Engineer: The target is a relaxase/mobilization nuclease domain-containing protein from Phascolarctobacterium.

Target sequence: MAIVKTTTQNPKTLHGILQYIEDPNKTTSAFTSGSGISANYALEEMNLVKYVHHKTDRRQYKQFIVSFNEQESIMLSNEFLHQLAKEISKYFSFAYHTFWAIHLDNKNKHIHFIVNSVNTFTGEKLSFWKQELCDFKLFVDKLIQSYGLTPVKMYSHKASDEKQ

Starting nanobody: QVQLVESGGGLVRTGGSLRLSCAASGSDIGAIRFKWYRQAPGLQREWIATIFFGDIPVYASSVEGRFTGSRENEETVYLYLNNLEPEDTAVYYCEVLVFRTGKYYWGQGTQVTVSS

Predicted starting complex, target first:
Amino acid sequence: MAIVKTTTQNPKTLHGILQYIEDPNKTTSAFTSGSGISANYALEEMNLVKYVHHKTDRRQYKQFIVSFNEQESIMLSNEFLHQLAKEISKYFSFAYHTFWAIHLDNKNKHIHFIVNSVNTFTGEKLSFWKQELCDFKLFVDKLIQSYGLTPVKMYSHKASDEKQ
Amino acid sequence: QVQLVESGGGLVRTGGSLRLSCAASGSDIGAIRFKWYRQAPGLQREWIATIFFGDIPVYASSVEGRFTGSRENEETVYLYLNNLEPEDTAVYYCEVLVFRTGKYYWGQGTQVTVSS
């Protein structure tokens, strides 16, 4: 069962967080990409959206992390994780520029998603309530299941959908 | 800007089947997420299914195995109601989230009545 979490904004700048998650000790360019943007120009393209919509202050991004336990990490190839990350990123990239990196420096592989704080089309700031995080987690779990992968933690005598 | 049309409700006997539909319309909607709810007389609204983009369904335990959601296309979903029982009598509602705008829309509901 993949763990989905969000973090406080640290570093506070978009440049800082992109630089942090692109650390060559944790990932390579083959396992980073952008959705709605070019990976090489993620900072510039995301900041342009903020500038165009006049929302350059306050929260700069939202980070989501999808983490796999050691057993899942062994079963999932890095190439499959790349494909999965792209599909997961669509959840945000319909509305927000999104950059992601797969971190491979740990037994527990994980994917960092950096979502721009400003909607590309409307200029509204990303609002993410507890229910939206629950829905995102459900989407991630069911997307993984749709590839024929069933995490062990999801098997509990036909678990209720409301509790996921 | 977005209009929802629910249809397919009606009167059926116990053990019968119905197909509900929810169609979203508007210019350039983009990706949407559908949820189905129902509300029986005197009860609170109950979530019964979510259909994400990419036709990925999730069901409440109360209907899993009997109800099936599927996406016809980006703007239309069906909910197949099988082996209906009187307890399934309710007004069935569709909720849509438009990802591009973050806006939520609700339909007017469609009545399902299951007779003994």

Analyst: All structures and outcomes here are computed, not measured in experiments.

Engineer: Numbering sequentially along each chain, what does the binder change A31V/V58I/Y59F/F99Y do?

Analyst: Predicted affinity falls, so the start remains the incumbent. In CDR3, tyrosine 99 keeps target F94 but loses Y91, perhaps because its hydroxyl suits that aromatic patch poorly. Binder I58 adds target L138, while I56 loses L143. Binder V31 still meets target F94, and position 59 stays uninvolved.

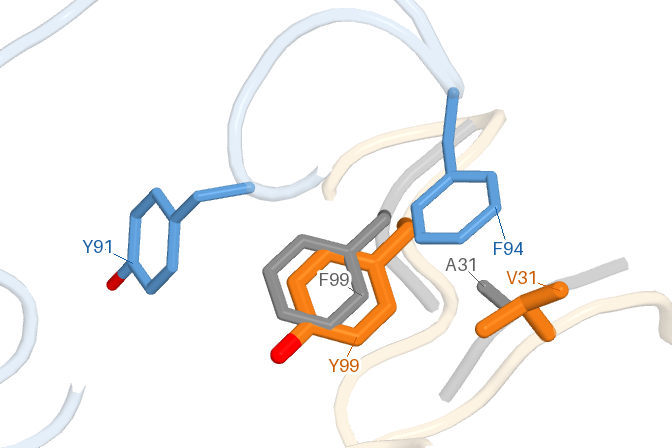
F99Y and A31V near target Y91 and F94, with old side chains gray, new ones orange and target residues blue. The close-ups each come from a single predicted structure, whose polar contacts are dashed; some don't hold up in repeat predictions, and the text doesn't count them.

Engineer: And F99Y/R100S/T101V, all in CDR3?

Analyst: It is predicted to destabilize the complex greatly, leaving no reliable binding mode. In the incumbent, R100 lies against target F121 and hydrogen-bonds through its backbone to N119. Serine may be too short to cover that ring, though the changes cannot be separated.

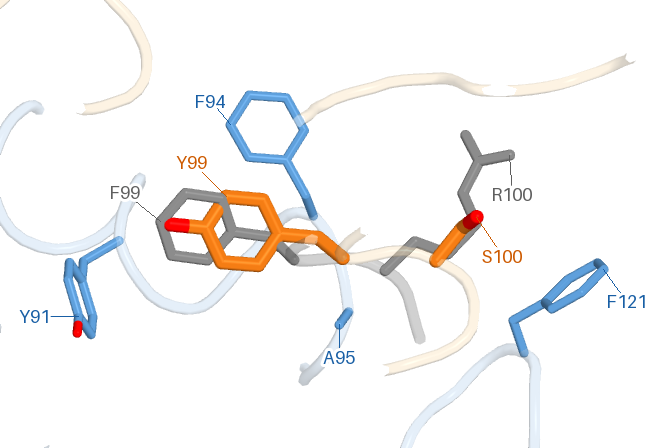
R100S and F99Y with target Y91, F94, A95 and F121.

Engineer: What about I56V/K103R?

Analyst: Predicted affinity falls sharply. Binder R103 forms a salt bridge with target E124, which lysine only grazed. In CDR2, however, V56 keeps target K142 and loses F139 and L143. That lost hydrophobic contact may outweigh the charge pair in this setting.

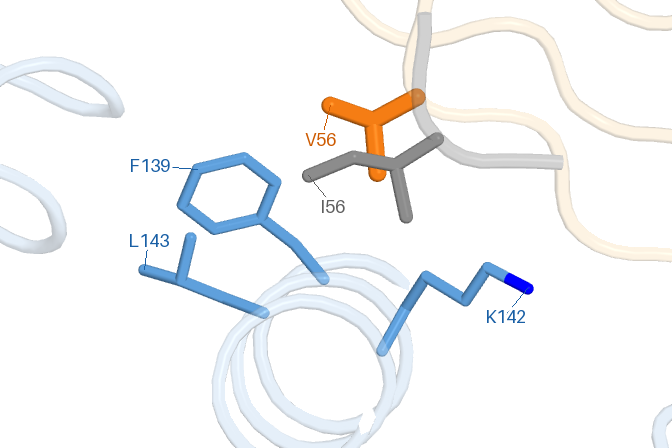
I56V beside target F139, K142 and L143.

Engineer: How does F52W/G102F fare?

Analyst: It is predicted to stabilize the complex and becomes the incumbent. Glycine 102 had no lasting contact, whereas phenylalanine settles among target Y91, F92, Y96, L126 and F128. Filling that hydrophobic site plausibly helps, though W52 arrives too, keeping target L138 and F139 while giving up Y91 and D135.

The binder also shifts. Its I32 reaches target Y91 and its K103 pairs with E124, while its A31 and F53 leave F94 and its I56 leaves F139.

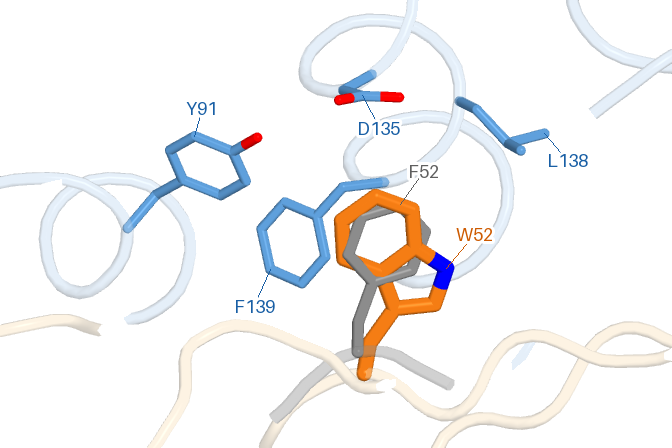
F52W with target Y91, D135, L138 and F139.

Engineer: From there, I32V/W52I/R100N?

Analyst: Predicted affinity drops steeply, and the model cannot place the binder with confidence. Each change shrinks a side chain that touched the target: I32 at Y91, W52 at L138 and F139, and R100 at F121. Together they may remove too much surface.

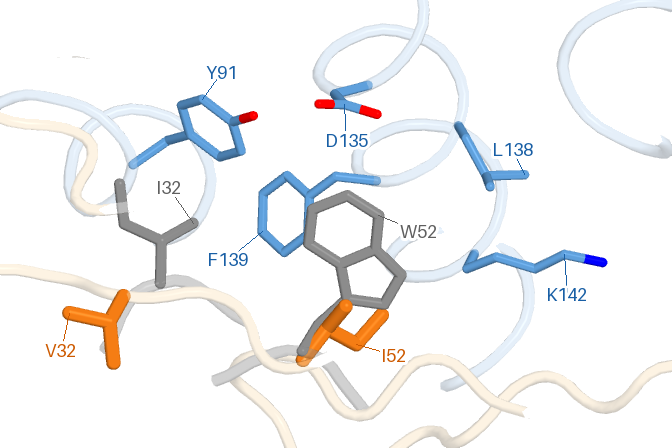
W52I and I32V laid onto the incumbent's pose, near target Y91, L138 and F139.

Engineer: What happens with F53I/L97W/F102I/K103L?

Analyst: The complex is predicted to be far less stable, with no dependable pose. The binder gives up the ring at 53, which rested on target K90, Y91 and F139, the ring at 102, and the charge facing target E124. It also adds bulk near target Y91. Any of these could contribute.

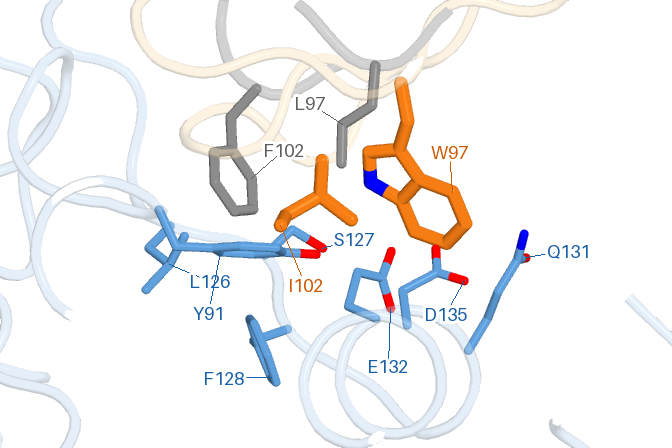
F102I and L97W overlaid on the incumbent's pose, with target Y91, L126 and F128.

Engineer: And G54L/L97R/K103R?

Analyst: Predicted affinity rises, making this the incumbent. Leucine 54 gives CDR2 a new contact with target E87. Binder R97 only brushes target Y91, S127 and E132, and R103 preserves the E124 salt bridge. Binder I56 regains target F139, while F102 loses F128. The added CDR2 packing may explain the gain, but it is not isolated.

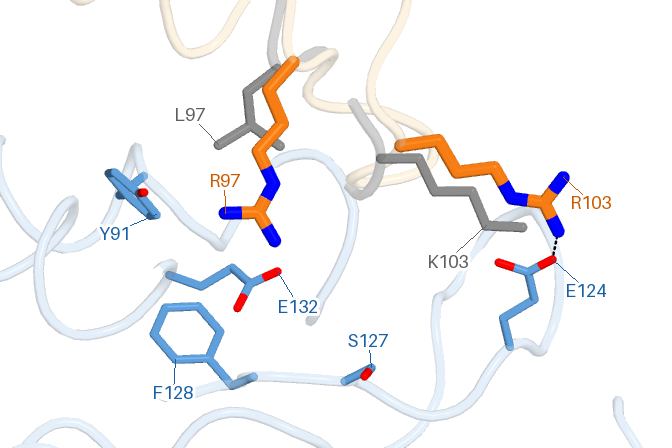
L97R and K103R with target Y91, E124, S127 and E132.

Engineer: What does V58M/F99G/R100F/T101Y do?

Analyst: It is predicted to destabilize the complex severely, and no trustworthy pose emerges. Glycine removes the binder's ring from target Y91 and F94 and may loosen CDR3, while aromatics replace R100 and the small T101. Methionine's effect beside target K142 is unknown.

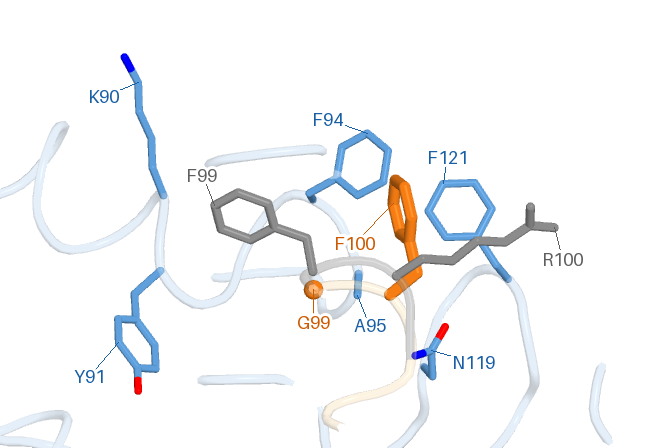
R100F and F99G laid onto the incumbent's pose, near target Y91, F94, N119 and F121.

Engineer: How about I32L/L54I/T101I?

Analyst: Predicted affinity falls a long way, again without a reliable pose. The swaps alter branching against target Y91 and E87 and remove a hydroxyl near N119, T122 and E124. Shape may matter, but the contacts don't explain so large a loss.

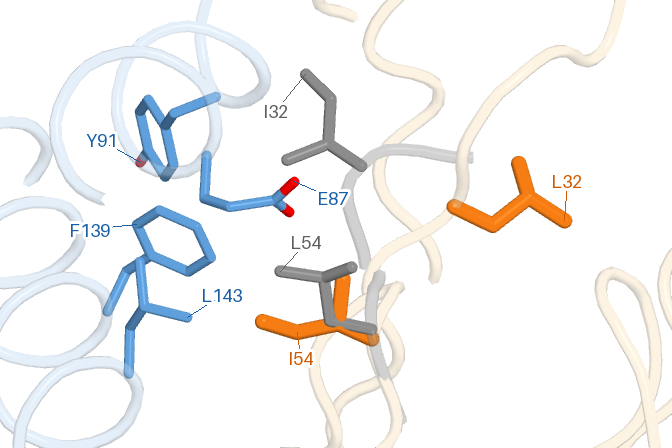
L54I and I32L with target E87, Y91 and F139.

Engineer: And I29T/I56V/V58A/F99A?

Analyst: This step is predicted to stabilize the complex, and it becomes the incumbent. Binder V56 holds target F139, K142 and L143, so valine's earlier loss of contact depends on context. Binder A58 meets target L138 as well as K142, A99 retains F94 without Y91, and T29 stays away.

Binder W52 gains a hydrogen bond to target D135, and T101 now rests on T122. Smaller side chains may let the loops seat more closely.

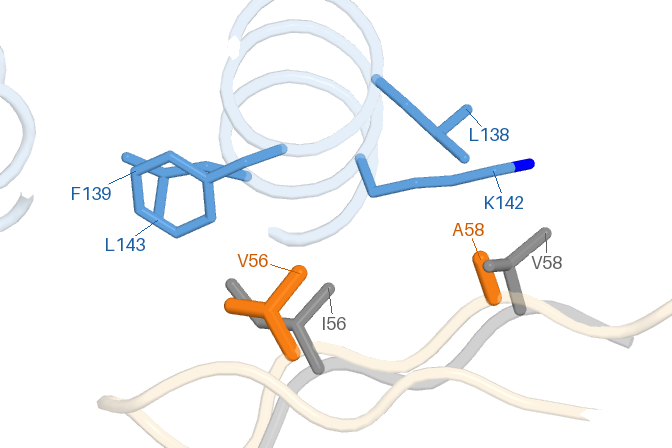
I56V and V58A against target L138, F139, K142 and L143.

Engineer: What about V56Y/A99Y?

Analyst: Predicted affinity falls heavily. Binder Y56 touches target L143 and S146 but abandons F139 and K142. Binder Y99 reaches target Y91, yet I32 and F53 lose that residue, and L54 loses E87. New contacts, including binder R33's salt bridge to target E132, apparently don't compensate. The rings may crowd their neighbors.

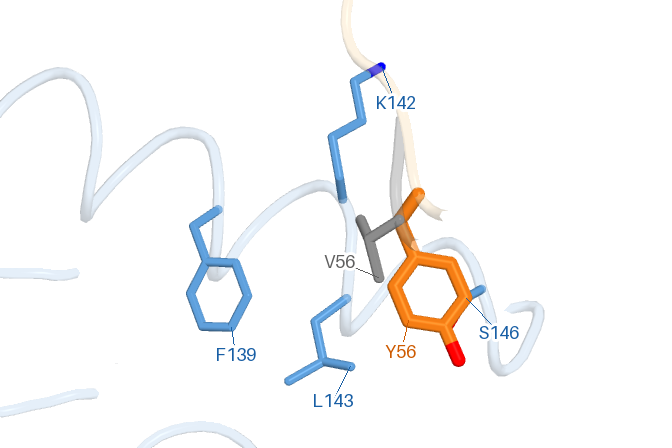
V56Y with target F139, K142, L143 and S146.

Engineer: How does W52P/A58P/R100N turn out?

Analyst: A large destabilization is predicted, with the binder's placement unresolved. Proline cannot offer tryptophan's hydrogen bond to target D135 or its broad face, and the prolines may distort CDR2. The binder also loses its arginine at target F121.

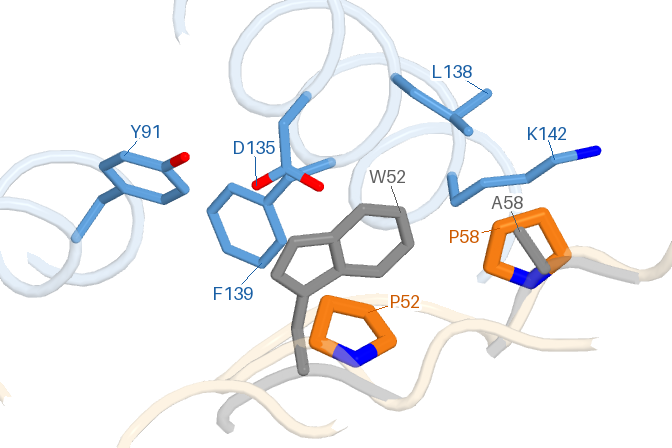
W52P and A58P overlaid on the incumbent's pose, near target D135, L138, F139 and K142.

Engineer: And W52F/A99R/F102R?

Analyst: It is predicted to destabilize the complex strongly. Binder R102 hydrogen-bonds to the backbone of target Y91 and F92 and keeps A95, but loses the ring's other packing. Binder F52 regains target Y91 but loses the D135 hydrogen bond, while R99 still meets F94. Salt bridges from binder R33 and R97 to target D135 and E132 seem a poor substitute for hydrophobic burial.

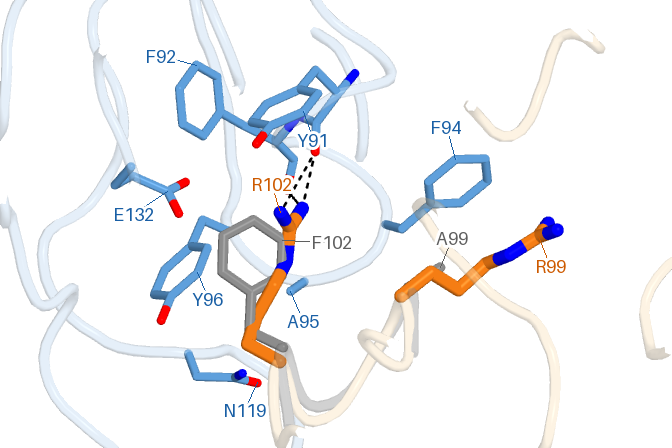
F102R and A99R with target Y91, F92, F94, A95 and Y96.

Engineer: What does A99G/R100Y/T101M give?

Analyst: Predicted affinity plunges, and no credible pose remains. These neighboring binder positions touched target F94, N119, F121 and T122, so the change may disrupt that whole stretch of CDR3.

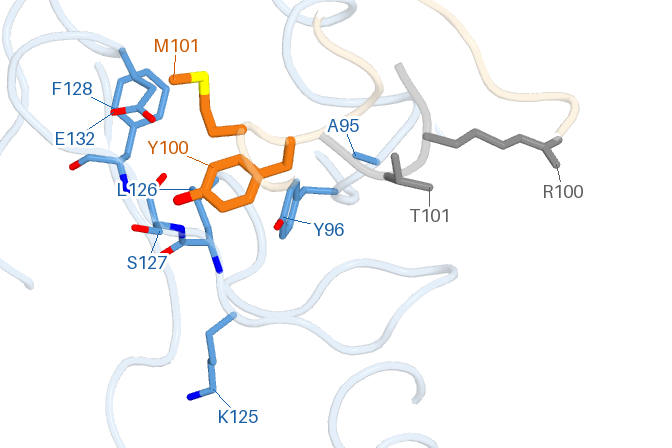
R100Y and T101M laid onto the incumbent's pose, near target A95, Y96 and L126.

Engineer: And R100W/F102Y?

Analyst: The complex is predicted to be much less stable, with no convincing pose. Tryptophan replaces a flexible, charged chain beside target F121, and tyrosine brings a hydroxyl to the hydrophobic site. Either could be responsible.

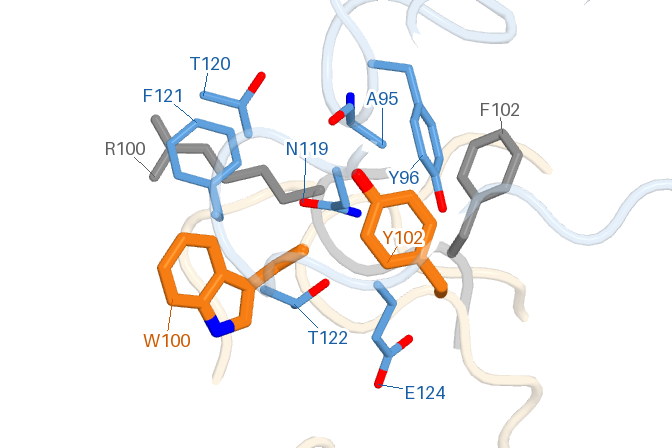
R100W and F102Y overlaid on the incumbent's pose, with target Y96, N119 and F121.

Engineer: What about A99W/R100Y/R103M?

Analyst: Predicted affinity falls drastically, and the pose is again uncertain. The binder adds bulk at target F94, loses its arginine at F121, and can no longer form a salt bridge with E124.

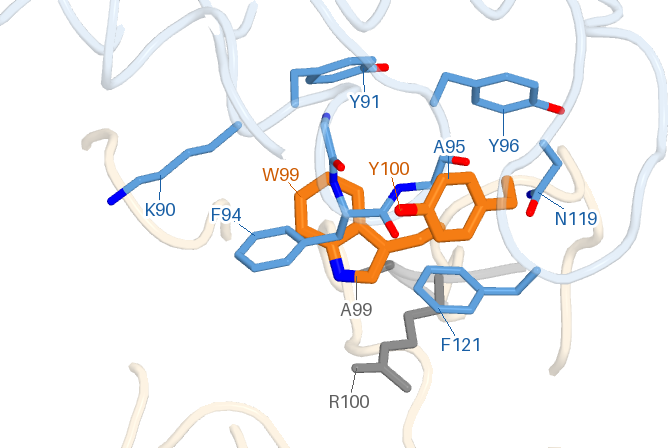
A99W and R100Y laid onto the incumbent's pose, near target Y91, F94 and F121.

Engineer: Which design is best overall?

Analyst: The one carrying I29T/F52W/G54L/I56V/V58A/L97R/F99A/G102F/K103R. Its predicted affinity is far above the start's, and its interface is modelled confidently.

Final sequence: QVQLVESGGGLVRTGGSLRLSCAASGSDTGAIRFKWYRQAPGLQREWIATIWFLDVPAYASSVEGRFTGSRENEETVYLYLNNLEPEDTAVYYCEVRVARTFRYYWGQGTQVTVSS

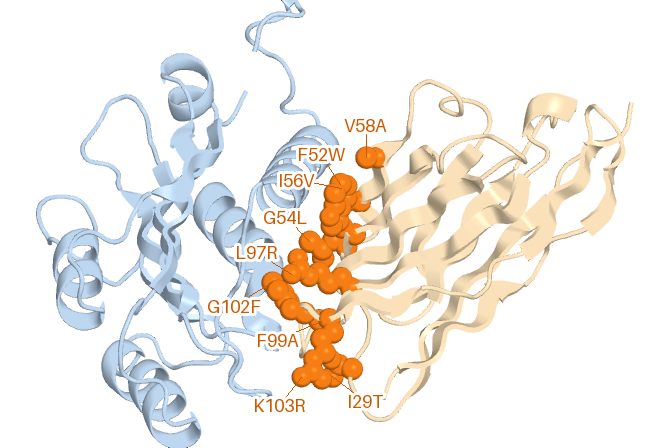
The final complex, with the target pale blue, the binder pale orange and side chains differing from the start as orange spheres.

Engineer: What does this target want from a binder?

Analyst: The predictions favor hydrophobic packing anchored by aromatics: binder F102 among target Y91, F92, A95, Y96 and L126, W52 against D135, L138 and F139, and F53 on K90, Y91 and F139. Aliphatic I32 and L54 cover target Y91 and E87, and compact side chains suit binder positions 56, 58 and 99.

Polar partners complete the interface: binder K35 with target D135, a positive charge at 103 with E124, and Y104 with E132. Binder R100 and T101 look worth keeping, since every variant replacing either loses a reliable pose, though neither is changed alone.

The predictions argue against tyrosine at 56 or 99, prolines in CDR2, and trading the phenylalanine at 102 for a smaller or more polar side chain, all judged from combined changes.